User: The target is the iron-only hydrogenase system regulator from Eubacteriales, or possibly one domain of it: MIIERVAVLTAIVDNPKAVQEEFNRIIAEYQSLVIGRMGLPLADKGISIICITLCGNMNAINSLNGRLGKLEAVHSKLTVSKKEFIEKDTQKDVEKSEK

The starting design is an 81-residue minibinder: QDFLFYAWVRLSKNTVFIAIIIEDPNSGDKLLVTIIVTKKNGKRIPDVRVLNISLGEKEPRKATITKEELDDVIRQTGIVL

A model of the two together, with the target as the first chain:
Amino acid sequence: MIIERVAVLTAIVDNPKAVQEEFNRIIAEYQSLVIGRMGLPLADKGISIICITLCGNMNAINSLNGRLGKLEAVHSKLTVSKKEFIEKDTQKDVEKSEK
Amino acid sequence: QDFLFYAWVRLSKNTVFIAIIIEDPNSGDKLLVTIIVTKKNGKRIPDVRVLNISLGEKEPRKATITKEELDDVIRQTGIVL
């Protein structure tokens, strides 16, 4: 049985064109976590605001947040749901095999 | 092409919905571009609609996108398919 959490990662990215490829490459390694993403480039301020909605294993969510936060140009925060969820495919497989 | 705004959501394992606001470089008009991308048999199949916000269009119009343009959208938005 695999326990999942829902989280929102918010990031303010300084000089986003310089860091964009590395930022996206790190996130791509965690593609299974990412439900959705929003970006608001504020070119007049030299930043981008990025919000990423995540669902998955809490260790993986923490790993992603930690790796993004290591980027000098990235200031990120993670908000995690208090509610836990059971992964559908795993729950479905367990129930099917027991019946 | 720089986006003024983007958002995407995964609808299923093989399908994402993308919304983008851009400025038309020729007219300066603000355009809402929506793309539903379905991955089937290893191919990315886009369904593109465009609404010209500046002209007050009421209904989006179907449009096309080149492979290079779609790759650029995916690269800028960080979508993985």
């Amino acid at each position: 049985m695999i326990i999942e959490r829902v989280a929102v990662l918010t990031a303010i990215v300084d000089n986003p064109k310089a860091v964009q490829e590395e930022f996206n490459r790190i996130i791509a390694e965690y593609q299974s976590l990412v439900i959705g993403r929003m970006g608001l480039p504020l070119a007049d301020k030299g930043i981008s605001i990025i919000c990423i909605t995540l669902c998955g294993n809490m260790n993986a969510i923490n790993s992603l947040n930690g790796r993004l936060g290591k980027l000098e140009a990235v200031h990120s925060k993670l908000t995690v749901s208090k509610k836990e969820f059971i992964e559908k495919d795993t729950q479905k497989d367990v129930e099917k095999s027991e019946k | 092409q720089d986006f003024l705004f983007y958002a995407w959501v995964r609808l299923s394992k093989n399908t994402v919905f993308i919304a983008i606001i851009i400025e038309d470089p020729n007219s300066g008009d603000k355009l809402l571009v929506t793309i539903i991308v379905t991955k089937k048999n290893g191919k990315r199949i886009p369904d593109v609609r465009v609404l010209n916000i500046s002209l007050g269009e009421k209904e989006p119009r179907k449009a096309t996108i080149t492979k290079e343009e779609l790759d650029d959208v995916i690269r800028q938005t960080g979508i993985v398919l």

Where do they meet?

Reply: The binder's first strand pairs with the target strand running from I35 to G39, through backbone hydrogen bonds from binder Y6, W8 and R10. Binder D2 forms a salt bridge with target K17, and the binder's C-terminal region reaches target N24, A28, Q31 and R37. All structures and outcomes here come from computation, not from an assay.

User: Take the best design so far as the template. Binder V48, in the fourth strand, makes no lasting target contact. After V48A, how well is this binder predicted to bind?

Reply: Probably better than before, so V48A enters the template. A48 has no lasting target contact either, leaving the gain unexplained.

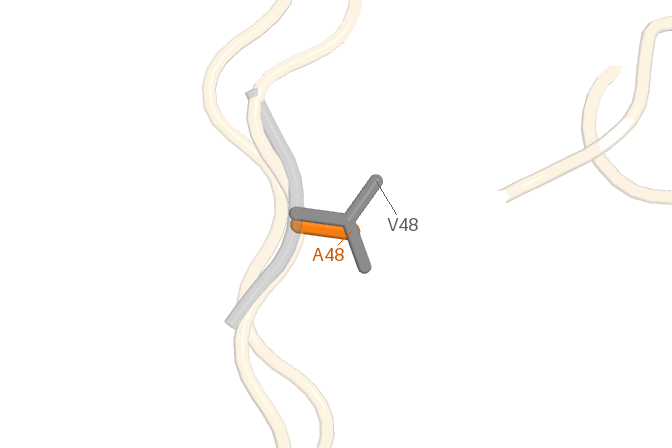
V48A, with the old side chain gray and the new one orange; target residues, blue in close-ups, are too distant to appear. The close-ups each come from a single predicted structure, whose polar contacts are dashed; some don't hold up in repeat predictions, and the text doesn't count them.

User: Binder R10 shares a backbone hydrogen bond with target I35. Tell me whether R10M affects predicted binding.

Reply: It doesn't appear to, and the template keeps R10. M10 makes the same bond, which suggests that the backbone matters more here than the side chain.

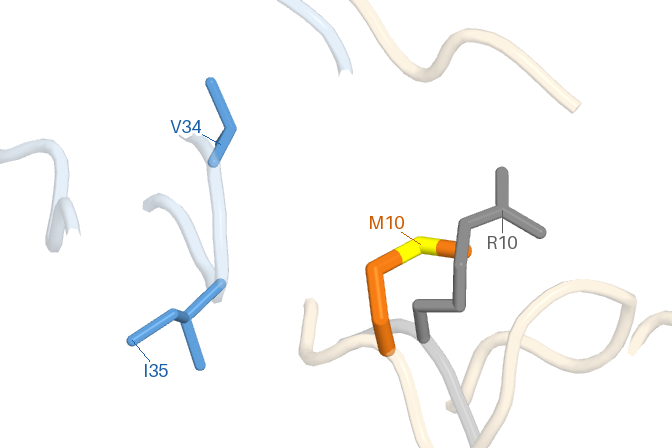
R10M beside target V34 and I35.

User: Binder G78, in a loop, only grazes target N24 and R37. Is modelled binding diminished in the G78L variant?

Reply: Yes, greatly diminished in the prediction, so G78 stays. The binder can no longer be placed reliably on the target. Leucine may be too bulky here, or the loop may need a backbone shape that favors glycine.

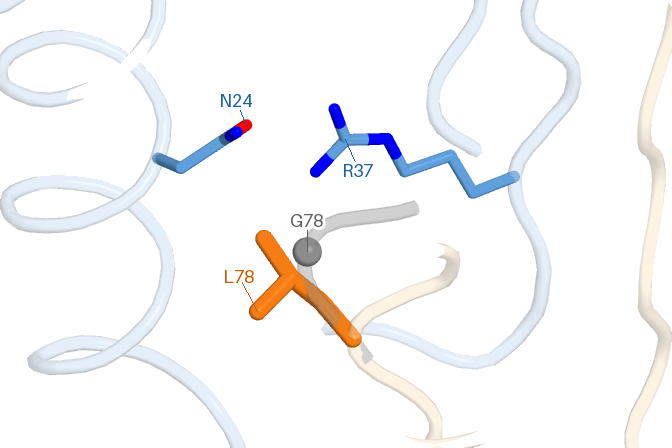
G78L with target N24 and R37.

User: Binder A7, in the first strand, rests against target M38. After A7W, is the binder expected to attach better?

Reply: No, it is expected to attach less well, and A7 stays. W7 still meets M38, but its large ring probably fits awkwardly where a methyl group suffices.

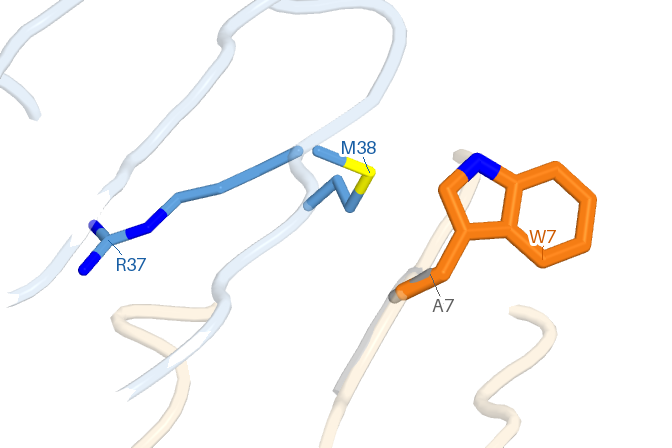
A7W near target R37 and M38.

User: Binder V80, in the tail, lies against target A28 and Q31. With V80N, would the modelled complex be more or less stable?

Reply: Less stable, by prediction, so V80 remains. N80 touches Q31 and hydrogen-bonds to it, but loses A28. The polar bond apparently cannot replace valine's nonpolar fit against this helix.

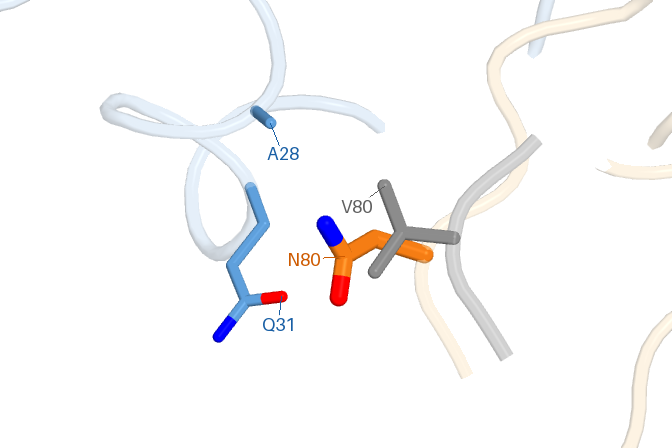
V80N with target A28 and Q31.

User: Binder Y6 contacts target R37, M38 and G39, with a hydrogen bond to R37 and backbone pairing to G39. After Y6I, how well is the binder predicted to bind?

Reply: Probably far less well than before, and Y6 is kept. No dependable arrangement of the complex emerges. Isoleucine suits strands, so the likelier problem is the loss of tyrosine's aromatic ring and hydroxyl.

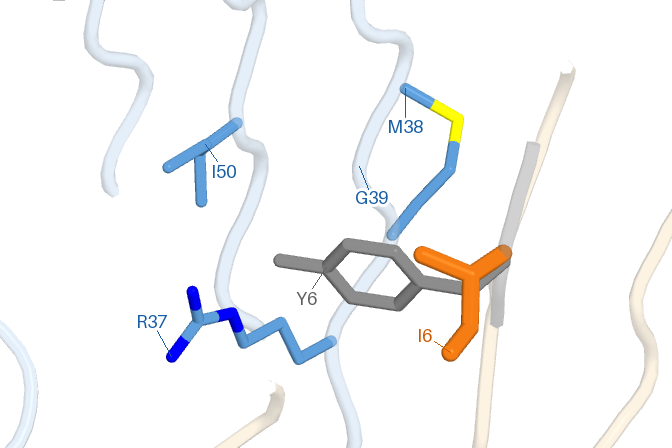
Y6I among target R37, M38, G39 and I50.

User: Binder K67, in the helix, has no consistent contact with the target. Tell me whether K67E affects binding in the model.

Reply: It seems to: predicted binding improves, and K67E joins V48A in the template. E67 gains no consistent contact. The charge reversal might help the helix or the overall electrostatics, but the interface offers no direct explanation.

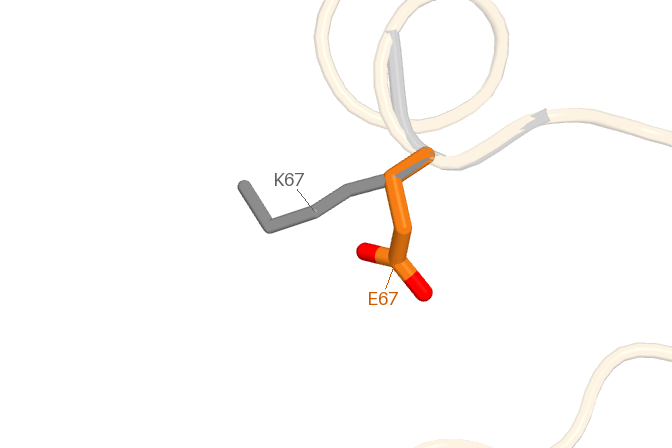
K67E, with no target residue near enough to show.

User: Back at binder G78, which brushes target N24 and R37, is predicted binding diminished in the G78A variant?

Reply: Yes, it is predicted to be diminished, so glycine stays. A78 settles against N24, but the backbone hydrogen bonds from binder R75 to target N24 and from binder T77 to target R37 disappear. Even a methyl group seems to displace this segment, consistent with leucine's larger penalty.

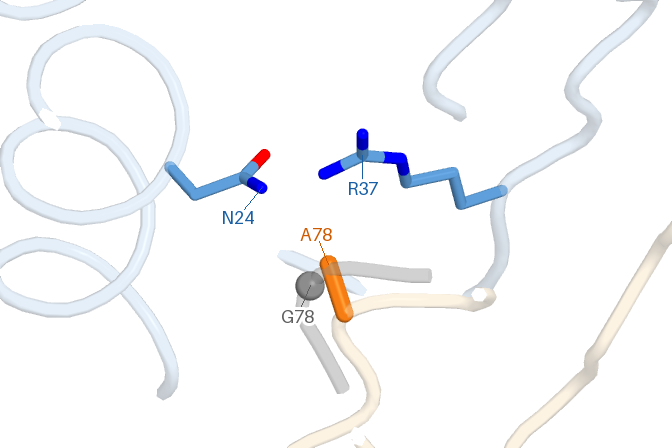
G78A beside target N24 and R37.

User: Binder A7 touches target M38. After A7D, is the binder expected to attach better than before?

Reply: No, it is expected to attach far less well, and the mutation is dropped. D7 still touches M38, probably at the cost of partly burying a charge against a nonpolar side chain. Aspartate also favors strands poorly. Together with A7W, this points to a small, nonpolar residue here.

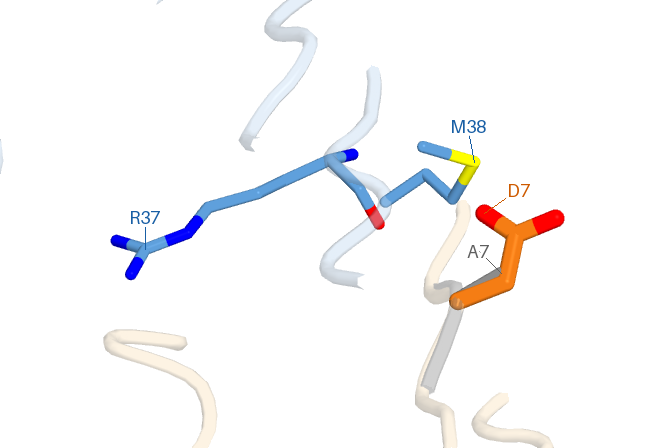
A7D next to target R37 and M38.

User: Binder F5, in the first strand, leans on target M38. If F5W went in, would the modelled complex be more or less stable?

Reply: More stable, in the prediction, so F5W is carried forward. W5 keeps M38 and also reaches target L40. The larger ring probably covers more of the nonpolar patch that these two form on the same face of the target strand.

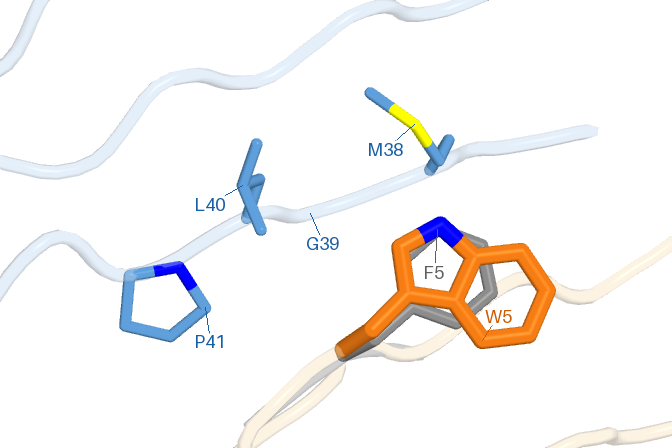
F5W with target M38, G39, L40 and P41.

User: With W5 in the template, binder G78 still skims target N24 and R37. After G78A on this background, how well is the binder predicted to bind?

Reply: Probably less well than the template, which keeps G78. A78 again presses on N24, and the backbone hydrogen bonds of binder R75 and T77 again vanish. This time the salt bridge from binder D2 to target K17 goes too, so the disturbance may extend beyond the loop.

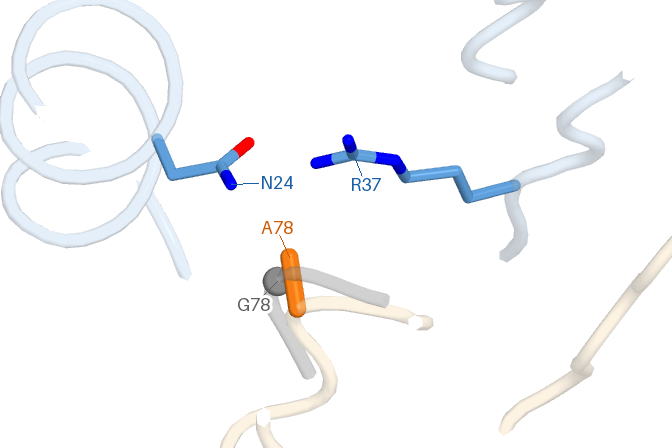
G78A in the W5 template, with target N24 and R37.

User: Binder V9, in the first strand, has only glancing contact with target I35 and G36. Tell me whether V9Y affects modelled binding.

Reply: It seems to: predicted binding weakens, and V9 stays. Y9 makes fuller contact with I35, so the contacts alone don't explain the loss. The ring may crowd the paired strands or the binder's own fold.

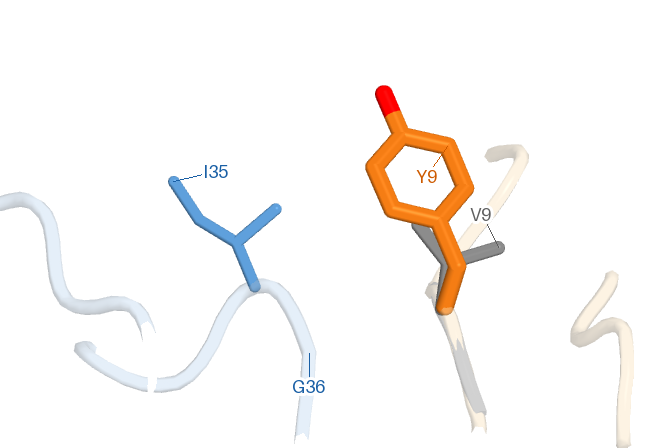
V9Y alongside target I35 and G36.

User: Binder Y6 lies along target R37, M38 and G39, hydrogen-bonding to R37 and the G39 backbone. Is predicted binding diminished in the Y6L variant?

Reply: Yes, sharply diminished in the model, so Y6 remains. As with isoleucine, the binder's placement becomes uncertain. Hydrophobicity alone seems insufficient, though neither variant separates the value of tyrosine's ring from that of its hydroxyl.

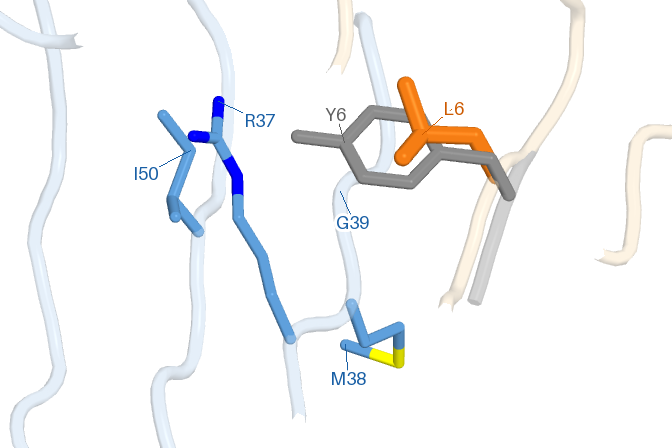
Y6L among target R37, M38, G39 and I50.

User: Binder N26 sits in a loop with no regular target contact. After N26D, is the binder expected to attach better?

Reply: No, it is expected to attach about as before, and the template is unchanged. D26 doesn't engage the target either, which probably explains why the added charge matters little.

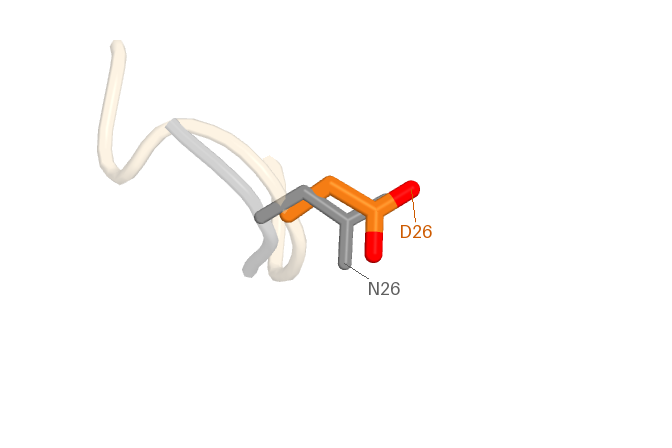
N26D, with no target residue within drawing range.

User: Binder L55 is another loop residue without a lasting target contact. With L55K, would the modelled complex be more or less stable?

Reply: About equally stable, by prediction, so L55 stays. K55 likewise finds no steady partner on the target, and the loop seems to tolerate either a nonpolar or a charged side chain.

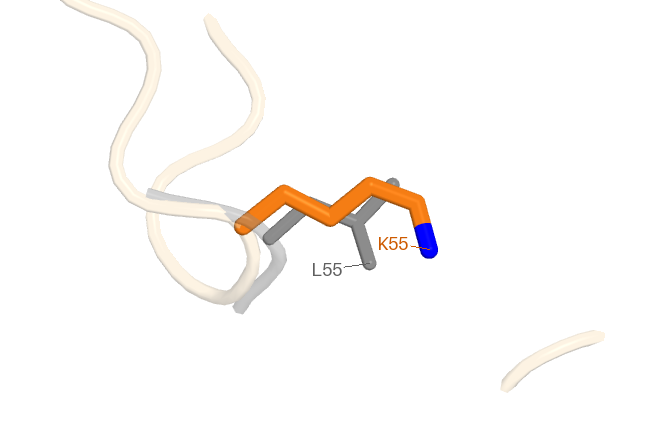
L55K, with no target residue close enough to appear.

User: Binder F3, in the loop before the first strand, lightly brushes target P41. After F3G, how well is the binder predicted to bind?

Reply: Probably much less well than before, so F3 is retained. G3 brushes P41 too, and the contacts don't account for so large a drop. Phenylalanine may support the binder's own structure, or glycine may loosen the lead-in to the strand.

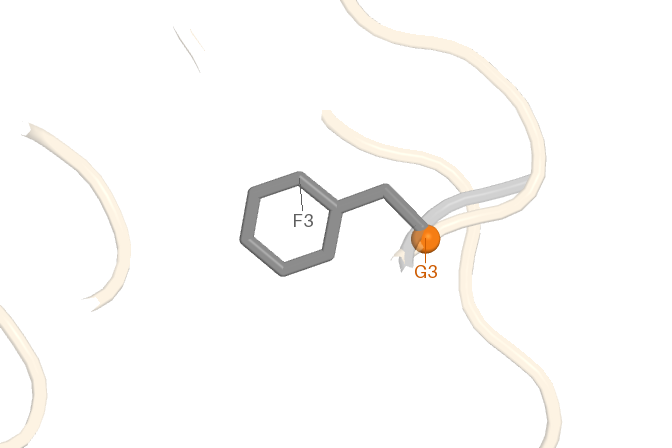
F3G, shown without target residues because none is near enough to draw.

User: Which design comes out best overall?

Reply: The one carrying F5W, V48A and K67E, which has a confidently modelled interface and is predicted to bind far better than the start: QDFLWYAWVRLSKNTVFIAIIIEDPNSGDKLLVTIIVTKKNGKRIPDARVLNISLGEKEPRKATITEEELDDVIRQTGIVL

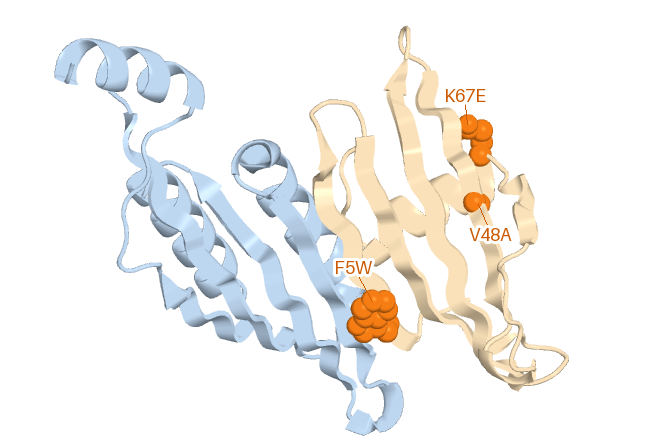
The whole final complex, with the target pale blue, the binder pale orange and the side chains changed by F5W, V48A and K67E as orange spheres.

User: What does this target want from a binder?

Reply: The predictions favor a strand whose backbone pairs with target G39, R37 and I35 through binder positions 6, 8 and 10. Along it, they favor tryptophan at 5 to cover target M38 and L40, tyrosine at 6 against target R37, and a small nonpolar residue at 7. Position 10 accepts arginine or methionine. Binder W8 lies against target V34, G36 and R37, and binder D2 pairs with target K17, though alternatives to both are untested.

Near the binder's C-terminus, they favor glycine at 78, which appears to preserve the hydrogen bonds of R75 and T77, and nonpolar valine at 80 against target A28 and Q31. Binder F3, A48 and E67 are also preferred, for reasons the contacts don't reveal.

In the binder, the predictions argue against glycine at 3, aliphatic replacements at 6, bulk or negative charge at 7, tyrosine at 9, an added side chain at 78 and asparagine at 80.